# Tuning a minibinder against a sigma factor helical surface

The binder covered a helical surface where aromatic and aliphatic side chains lay among charged ones. That surface belongs to an RNA polymerase sigma factor 70 region 4 type 2 domain-containing protein from Acidimicrobiia. Every structure and effect described here was predicted, with no binding measurements involved.

Target sequence: MQPQPKQFLVFEEFLAENEAGLRYSLIALFGPEDGRDATAQALLYGWEHWDRLGEMDNPAGYLYRVGQTWGRRNRRSSTSLQPVPVHHDPWVEPALPDALESLPEKQRVAVMLRHGADWSYERIAVFMGSSPAGVRKNVERALTRLRSVMEVNIES

Starting binder, 64 residues: MTVEQAFEFEKFIQKRLGSVSKSQKEFLLEILEKLFKQVPKKMSPEERIYFEKMKKNVYKSLKQ

A model of the two together, with the target as the first chain:
Amino acid sequence: MQPQPKQFLVFEEFLAENEAGLRYSLIALFGPEDGRDATAQALLYGWEHWDRLGEMDNPAGYLYRVGQTWGRRNRRSSTSLQPVPVHHDPWVEPALPDALESLPEKQRVAVMLRHGADWSYERIAVFMGSSPAGVRKNVERALTRLRSVMEVNIES
Amino acid sequence: MTVEQAFEFEKFIQKRLGSVSKSQKEFLLEILEKLFKQVPKKMSPEERIYFEKMKKNVYKSLKQ
């Protein structure tokens, strides 16, 4: 018989391990603003239903799908990955939102998880419902495209 | 989400605010702000106790 505080501690561990990956994947799909909103909704859903979700093989992937569904319903600002106010912060990569939008969705999510969240190919594969080899290819293609797009934008 | 669930989630988030990066803290505070939309508007007297505790805690965190 498990104690009630343990249920919350298990979700705490899930949050610590997966919040960044969920956030990066949903930002990759919907941009910074809508992606953060979708992530918040996914995490609230996960908290509410953790008794059921915590026993799944892939709760992170499930919450990713919850966030995708929510974001698609609520994507009023998704006409482009429009950055929130940009002209005051030189550390913001101005070309990155456009470069990410140029990628197919699977490549976009894969590269953000690999390099934004530092997830292994195997972990990304479980999360996305793909194979590690497919993830590796998507990350490599994404990096090639991002370097090309960002070099052009830096030169111009 | 019930009022009690929202209060427990708020407490969980509060515990993390002191141990996360600045950017994660900002995101968790956004979650706390959104939490009120998930709470039912009709409350029993017992639920009101949880809601008022949660509101006080969130307000303090947002003012910091």
């Amino acid at each position: 018989m498990q104690p009630q505080p343990k249920q919350f501690l298990v979700f705490e561990e899930f949050l610590a391990e997966n919040e960044a990956g969920l956030r990066y994947s949903l930002i990759a799909l919907f941009g910074p603003e809508d992606g953060r909103d979708a992530t918040a909704q996914a995490l609230l859903y996960g908290w509410e239903h953790w008794d059921r979700l915590g026993e799944m093989d892939n709760p992170a992937g499930y919450l990713y799908r919850v966030g995708q569904t929510w974001g698609r319903r609520n994507r009023r600002s998704s006409t482009s990955l429009q950055p929130v106010p940009v002209h005051h912060d030189p550390w913001v990569e101005p070309a990155l939102p456009d470069a990410l939008e140029s990628l197919p969705e699977k490549q976009r999510v894969a590269v953000m998880l690999r390099h934004g969240a530092d997830w292994s190919y195997e972990r990304i594969a479980v999360f996305m419902g793909s194979s590690p080899a497919g993830v590796r290819k998507n990350v490599e293609r994404a990096l090639t495209r991002l370097r090309s797009v960002m070099e052009v934008n830096i030169e111009s | 989400m019930t009022v009690e669930q929202a209060f427990e989630f708020e407490k969980f988030i509060q515990k993390r605010l002191g141990s996360v990066s600045k950017s994660q803290k900002e995101f968790l505070l956004e979650i706390l702000e959104k939490l009120f939309k998930q709470v039912p508007k009709k409350m029993s007297p017992e639920e009101r106790i949880y809601f008022e505790k949660m509101k006080k805690n969130v307000y303090k965190s947002l003012k910091q």

Initially, the binder's first helix rested on target Phe11, Glu12, Leu15, Leu44 and Trp47. Its second helix ran from target Glu19 and Arg23 past Arg36, Asp37 and Ala40 to Leu44. Each round made replacements in the best design so far and was compared with it.

## Round 1

Gln5→Lys in the first helix, with Ser23→Glu and Glu30→Tyr in the second, came out far ahead in the prediction. Lys5 packed against target Trp47 and Glu48, which glutamine had only grazed, and made a backbone hydrogen bond to Trp47. Glu23 formed a salt bridge with target Arg23, where serine had no steady contact. Tyr30 gave up a salt bridge to target Arg36 but lay across Arg36, Asp37 and Ala40, hydrogen-bonding to Asp37. Any of the three could have helped, and all were kept.

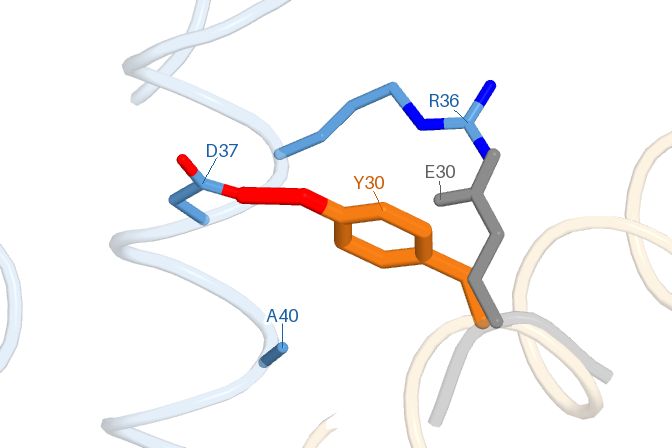
Glu30→Tyr beside target Arg36, Asp37 and Ala40, with the old side chain gray, the new one orange and target residues blue. Dashes in these pictures mark polar contacts in a single prediction; the text goes by what most predictions agree on, which may be fewer bonds.

## Round 2

Met1→Asn at the N-terminus and Phe9→Tyr in the first helix scored far below the best design so far. No reliable binding arrangement emerged. Both original residues had packed on target Leu44 and Trp47, so adding polar groups to this greasy patch may have been costly.

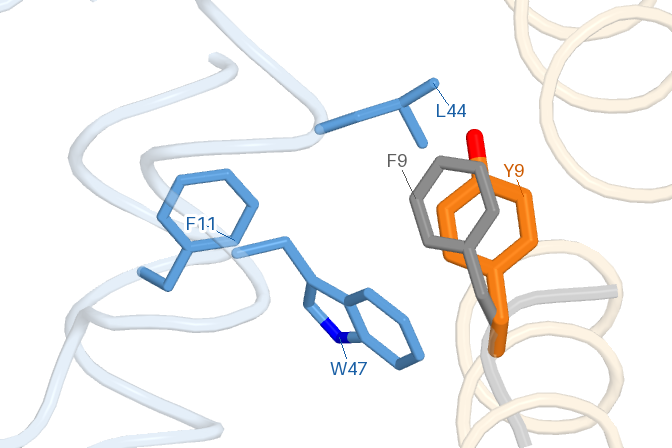
Phe9→Tyr near target Phe11, Leu44 and Trp47.

## Round 3

Tyr30→Arg and Leu35→Met, both in the second helix, were strongly disfavored by the calculation. Arg30 made salt bridges to target Glu33 and Asp37, but lost the ring's packing and brought positive charge close to target Arg36, a plausible penalty. Met35 touched target Leu44 as leucine had, while binder Met1 and Gln38 lost that contact.

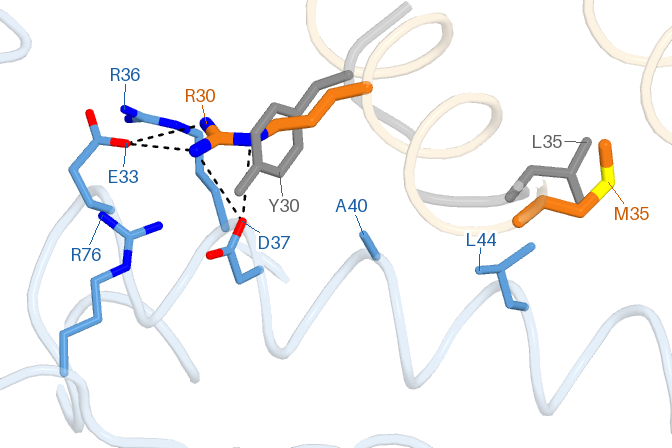
Tyr30→Arg and Leu35→Met with target Glu33, Arg36, Asp37 and Leu44.

## Round 4

Phe12→Ile in the first helix and Leu28→Tyr in the second were predicted to boost binding. The smaller Ile12 retained target Glu12 and Trp47 but let go of Phe11 and Leu15. Tyr28 packed on target Glu19, whereas leucine had merely brushed Leu15. Binder Phe9 gained target Phe11, and binder Lys15 picked up target Glu12 as binder Arg16 lost its salt bridge there. The pair may have let the helices settle better, and both were carried forward.

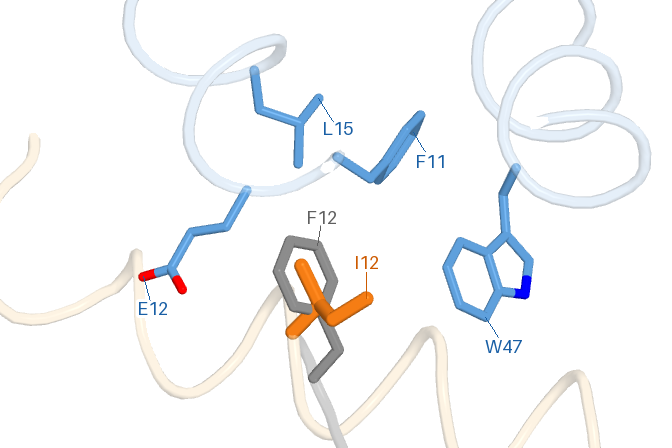
Phe12→Ile among target Phe11, Glu12, Leu15 and Trp47.

## Round 5

Phe9→Leu, Glu23→Gln and Phe27→Leu together fell far behind in the prediction. Leu9 no longer reached target Leu44, and neutral Gln23 lost the salt bridge to target Arg23. In the second helix, Leu27 touched target Ala40 but lost Arg23 and Arg36, whose long side chains had packed against the ring. The blame could not be divided among these losses.

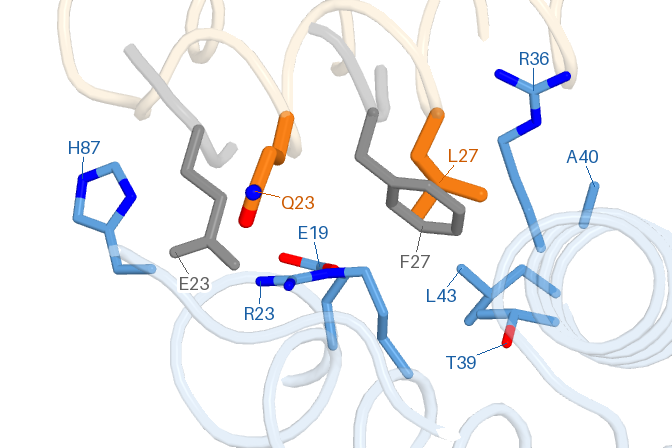
Phe27→Leu and Glu23→Gln near target Glu19, Arg23, Arg36 and Thr39.

## Round 6

Phe9→Tyr with Glu23→Asp scored below the best design so far. Tyr9 kept phenylalanine's contacts with target Phe11, Leu44 and Trp47, though binder Ile31 lost Leu44. Asp23 had no steady partner despite its negative charge, suggesting that reaching target Arg23 took glutamate's extra length.

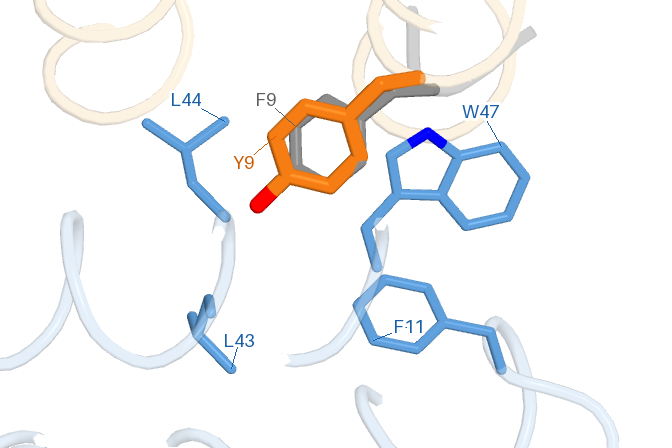
Phe9→Tyr beside target Phe11, Leu43, Leu44 and Trp47.

## Round 7

Glu8→Tyr in the first helix and Ile31→Trp in the second were predicted to diminish binding sharply. The complex could not be modelled with confidence. Glu8 had leaned on target Trp47, and Ile31 on target Ala40 and Leu44. A bulky indole may not have fitted there, though its effect was not isolated.

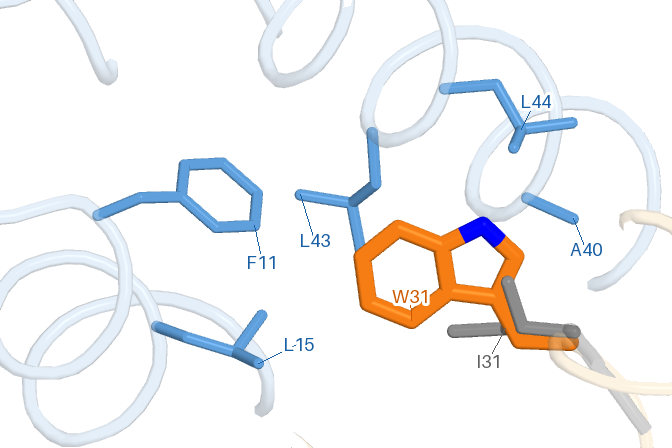
Ile31→Trp near target Ala40, Leu43 and Leu44.

## Round 8

Lys15→Arg, Ile31→Val and Leu35→Glu came out about level in the prediction. Arg15 preserved the first helix's salt bridge to target Glu12. In the second helix, Val31 still packed on target Ala40 and Leu44, and Glu35 on Leu44. These positions seemed to allow some variety, but the replacements were not kept.

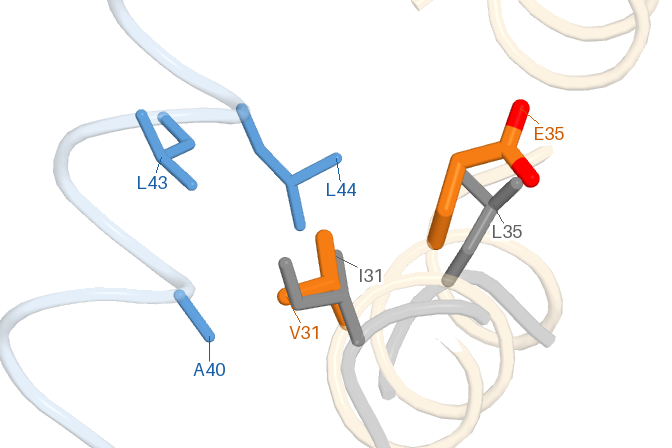
Ile31→Val and Leu35→Glu with target Ala40, Leu43 and Leu44.

## Round 9

Phe9→Trp and Arg16→Asn, both in the first helix, were heavily disfavored by the calculation. The binder's placement became uncertain. Tryptophan may have crowded the space between target Phe11, Leu44 and Trp47, while the short asparagine may have forfeited arginine's packing on target Glu12 and Ala16.

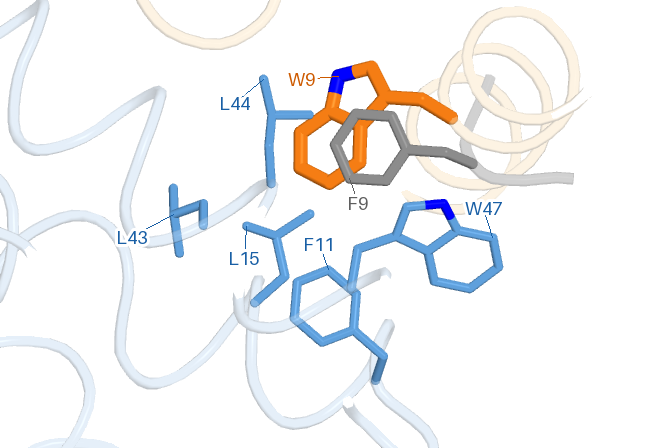
Phe9→Trp among target Phe11, Leu15, Leu44 and Trp47.

## Round 10

Glu8→Pro, Glu23→Asn and Tyr28→Lys scored far below the best design so far. No dependable pose remained to inspect. The original residues had contacted target Trp47, Arg23 and Glu19, respectively. Proline could also have distorted the first helix, since it lacks the backbone NH used in helical hydrogen bonding.

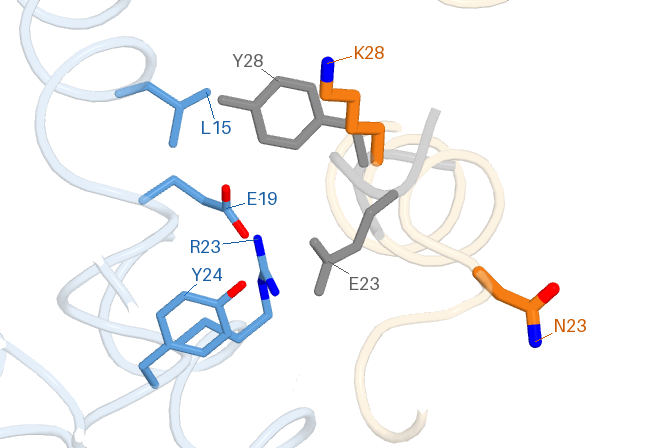
Tyr28→Lys and Glu23→Asn near target Leu15, Glu19, Arg23 and Tyr24.

## Round 11

With Lys5→Tyr and Gln24→Tyr, the design finished well behind in the prediction, a large drop. Its docking was unresolved. Lys5 had lain along target Trp47 and Glu48, and Gln24 in the second helix had hydrogen-bonded to target Glu19. Rigid rings perhaps could not follow those flexible polar side chains.

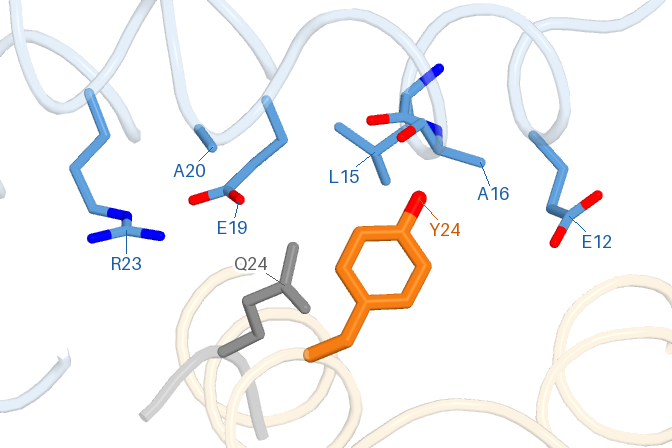
Gln24→Tyr near target Leu15, Ala16, Glu19 and Arg23.

## Round 12

Glu8→Asp and Phe27→Leu were predicted to diminish binding greatly. The model found no convincing arrangement. Both side chains became smaller, one beside target Trp47 and the other amid target Glu19, Arg23, Arg36 and Thr39. As in round 5, losing the ring at binder position 27 was a suspect, but never the only change.

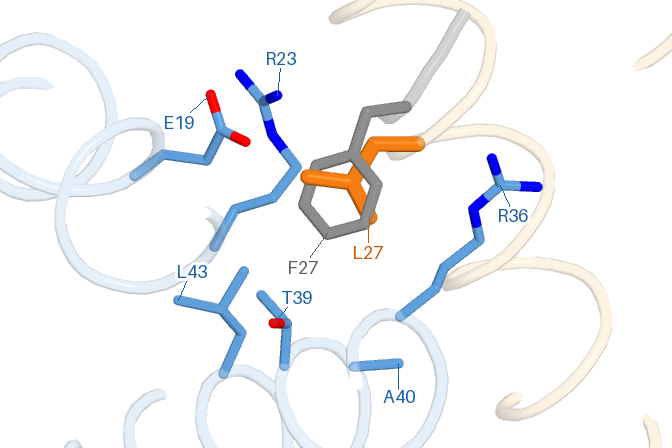
Phe27→Leu with target Glu19, Arg23, Arg36 and Thr39.

## Round 13

The calculation strongly disfavored Lys15→Pro, Arg16→His and Glu23→Gly. The complex was left poorly defined. Proline and glycine removed the side chains that had formed salt bridges with target Glu12 and Arg23, and both tend to destabilize helices. Histidine also shortened the residue that had rested on target Glu12 and Ala16.

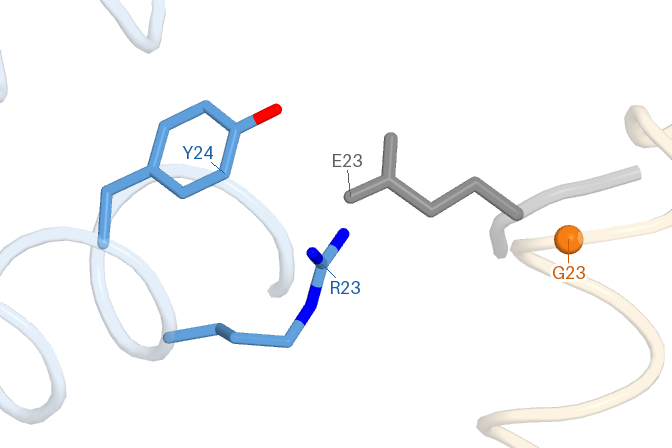
Glu23→Gly, overlaid on the earlier design's pose, beside target Arg23 and Tyr24.

## Round 14

Met1→Ile, Lys5→Leu and Phe27→Met came out far behind in the prediction. Without a trustworthy pose, contacts could not explain the result. Met1 and Lys5 had both packed on target Trp47 and Glu48, and branched replacements may have fitted less well. Methionine lacked the flat face that Phe27 had offered target Arg23 and Arg36.

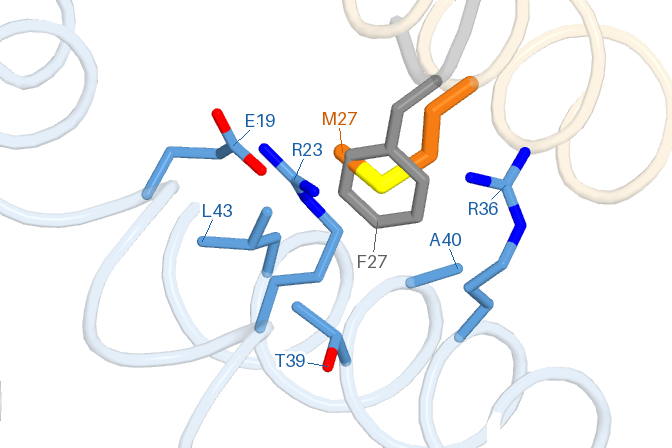
Phe27→Met, overlaid on the earlier design's pose, near target Glu19, Arg23, Arg36 and Thr39.

## Round 15

Ile31→Leu and Lys34→Gln, both in the second helix, scored above the best design so far. Leu31 kept target Ala40 and Leu44 and added Leu43, perhaps because leucine branches farther from the backbone. Gln34 traded a salt bridge with target Asp37 for packing on Ala40. Binder Phe27 also reached target Leu43, and binder Glu23 gained a hydrogen bond to target Tyr24. Closer packing may have outweighed the lost charge pair, and both replacements were kept.

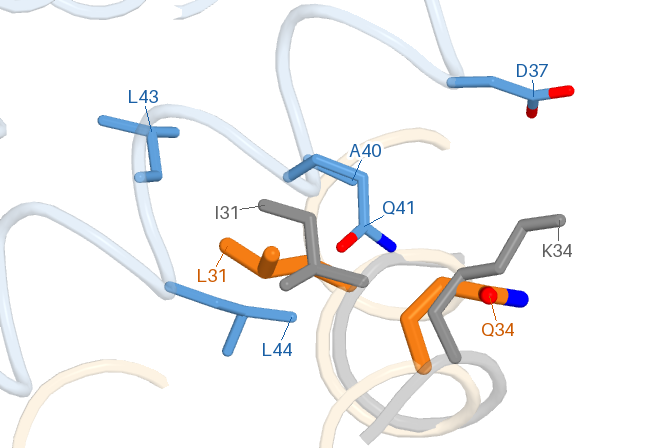
Ile31→Leu and Lys34→Gln with target Asp37, Ala40, Leu43 and Leu44.

## Round 16

Arg16→Val and Leu35→Ala were disfavored by the calculation. In the first helix, Val16 only skimmed target Glu12 and lost Ala16. Ala35 still touched target Leu44, while binder Lys5 lost its packing on target Glu48. The shorter side chains probably covered less of the surface.

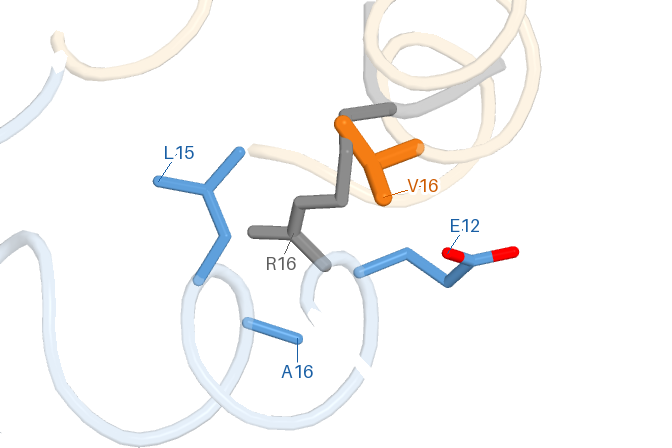
Arg16→Val beside target Glu12, Leu15 and Ala16.

## The final design and what the target wants

The round 15 design was the overall best and scored far above the start, with a confidently predicted interface. It carried Gln5→Lys, Phe12→Ile, Ser23→Glu, Leu28→Tyr, Glu30→Tyr, Ile31→Leu and Lys34→Gln.

Final sequence: MTVEKAFEFEKIIQKRLGSVSKEQKEFYLYLLEQLFKQVPKKMSPEERIYFEKMKKNVYKSLKQ

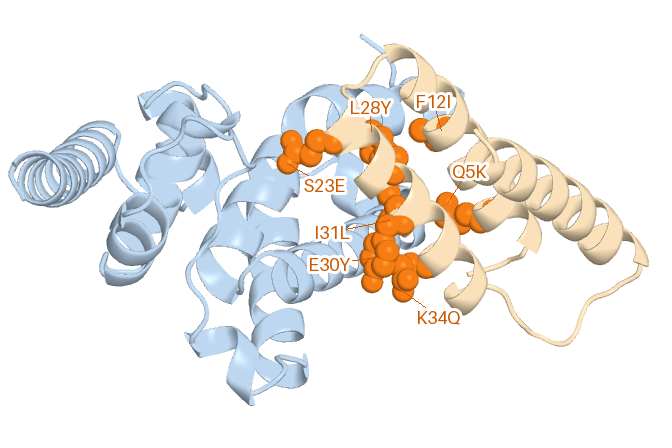
The final complex, with the target pale blue, the binder pale orange and side chains that differ from the start as orange spheres.

Because replacements came in groups, preferences at single positions remain inferences. The predictions favor covering the target's hydrophobic patch of Phe11, Leu43, Leu44 and Trp47 with binder Met1, Phe9 and medium-sized aliphatic residues at 12 and 31. They favor aromatic rings at binder positions 27, 28 and 30, which lay against target Glu19, Arg23, Arg36 and Asp37.

Around this packing, they favor long polar side chains on the binder: Lys5 along target Trp47 and Glu48, a positive residue at 15 and Arg16 by target Glu12, Glu23 for target Arg23, Gln24 for target Glu19, and Gln34 over target Ala40.

The predictions argue against tryptophan at binder position 9 or 31, losing the ring at 27, shortening 16 or 23, placing positive charge at 30 near target Arg36, and putting proline or glycine into the contacting helices.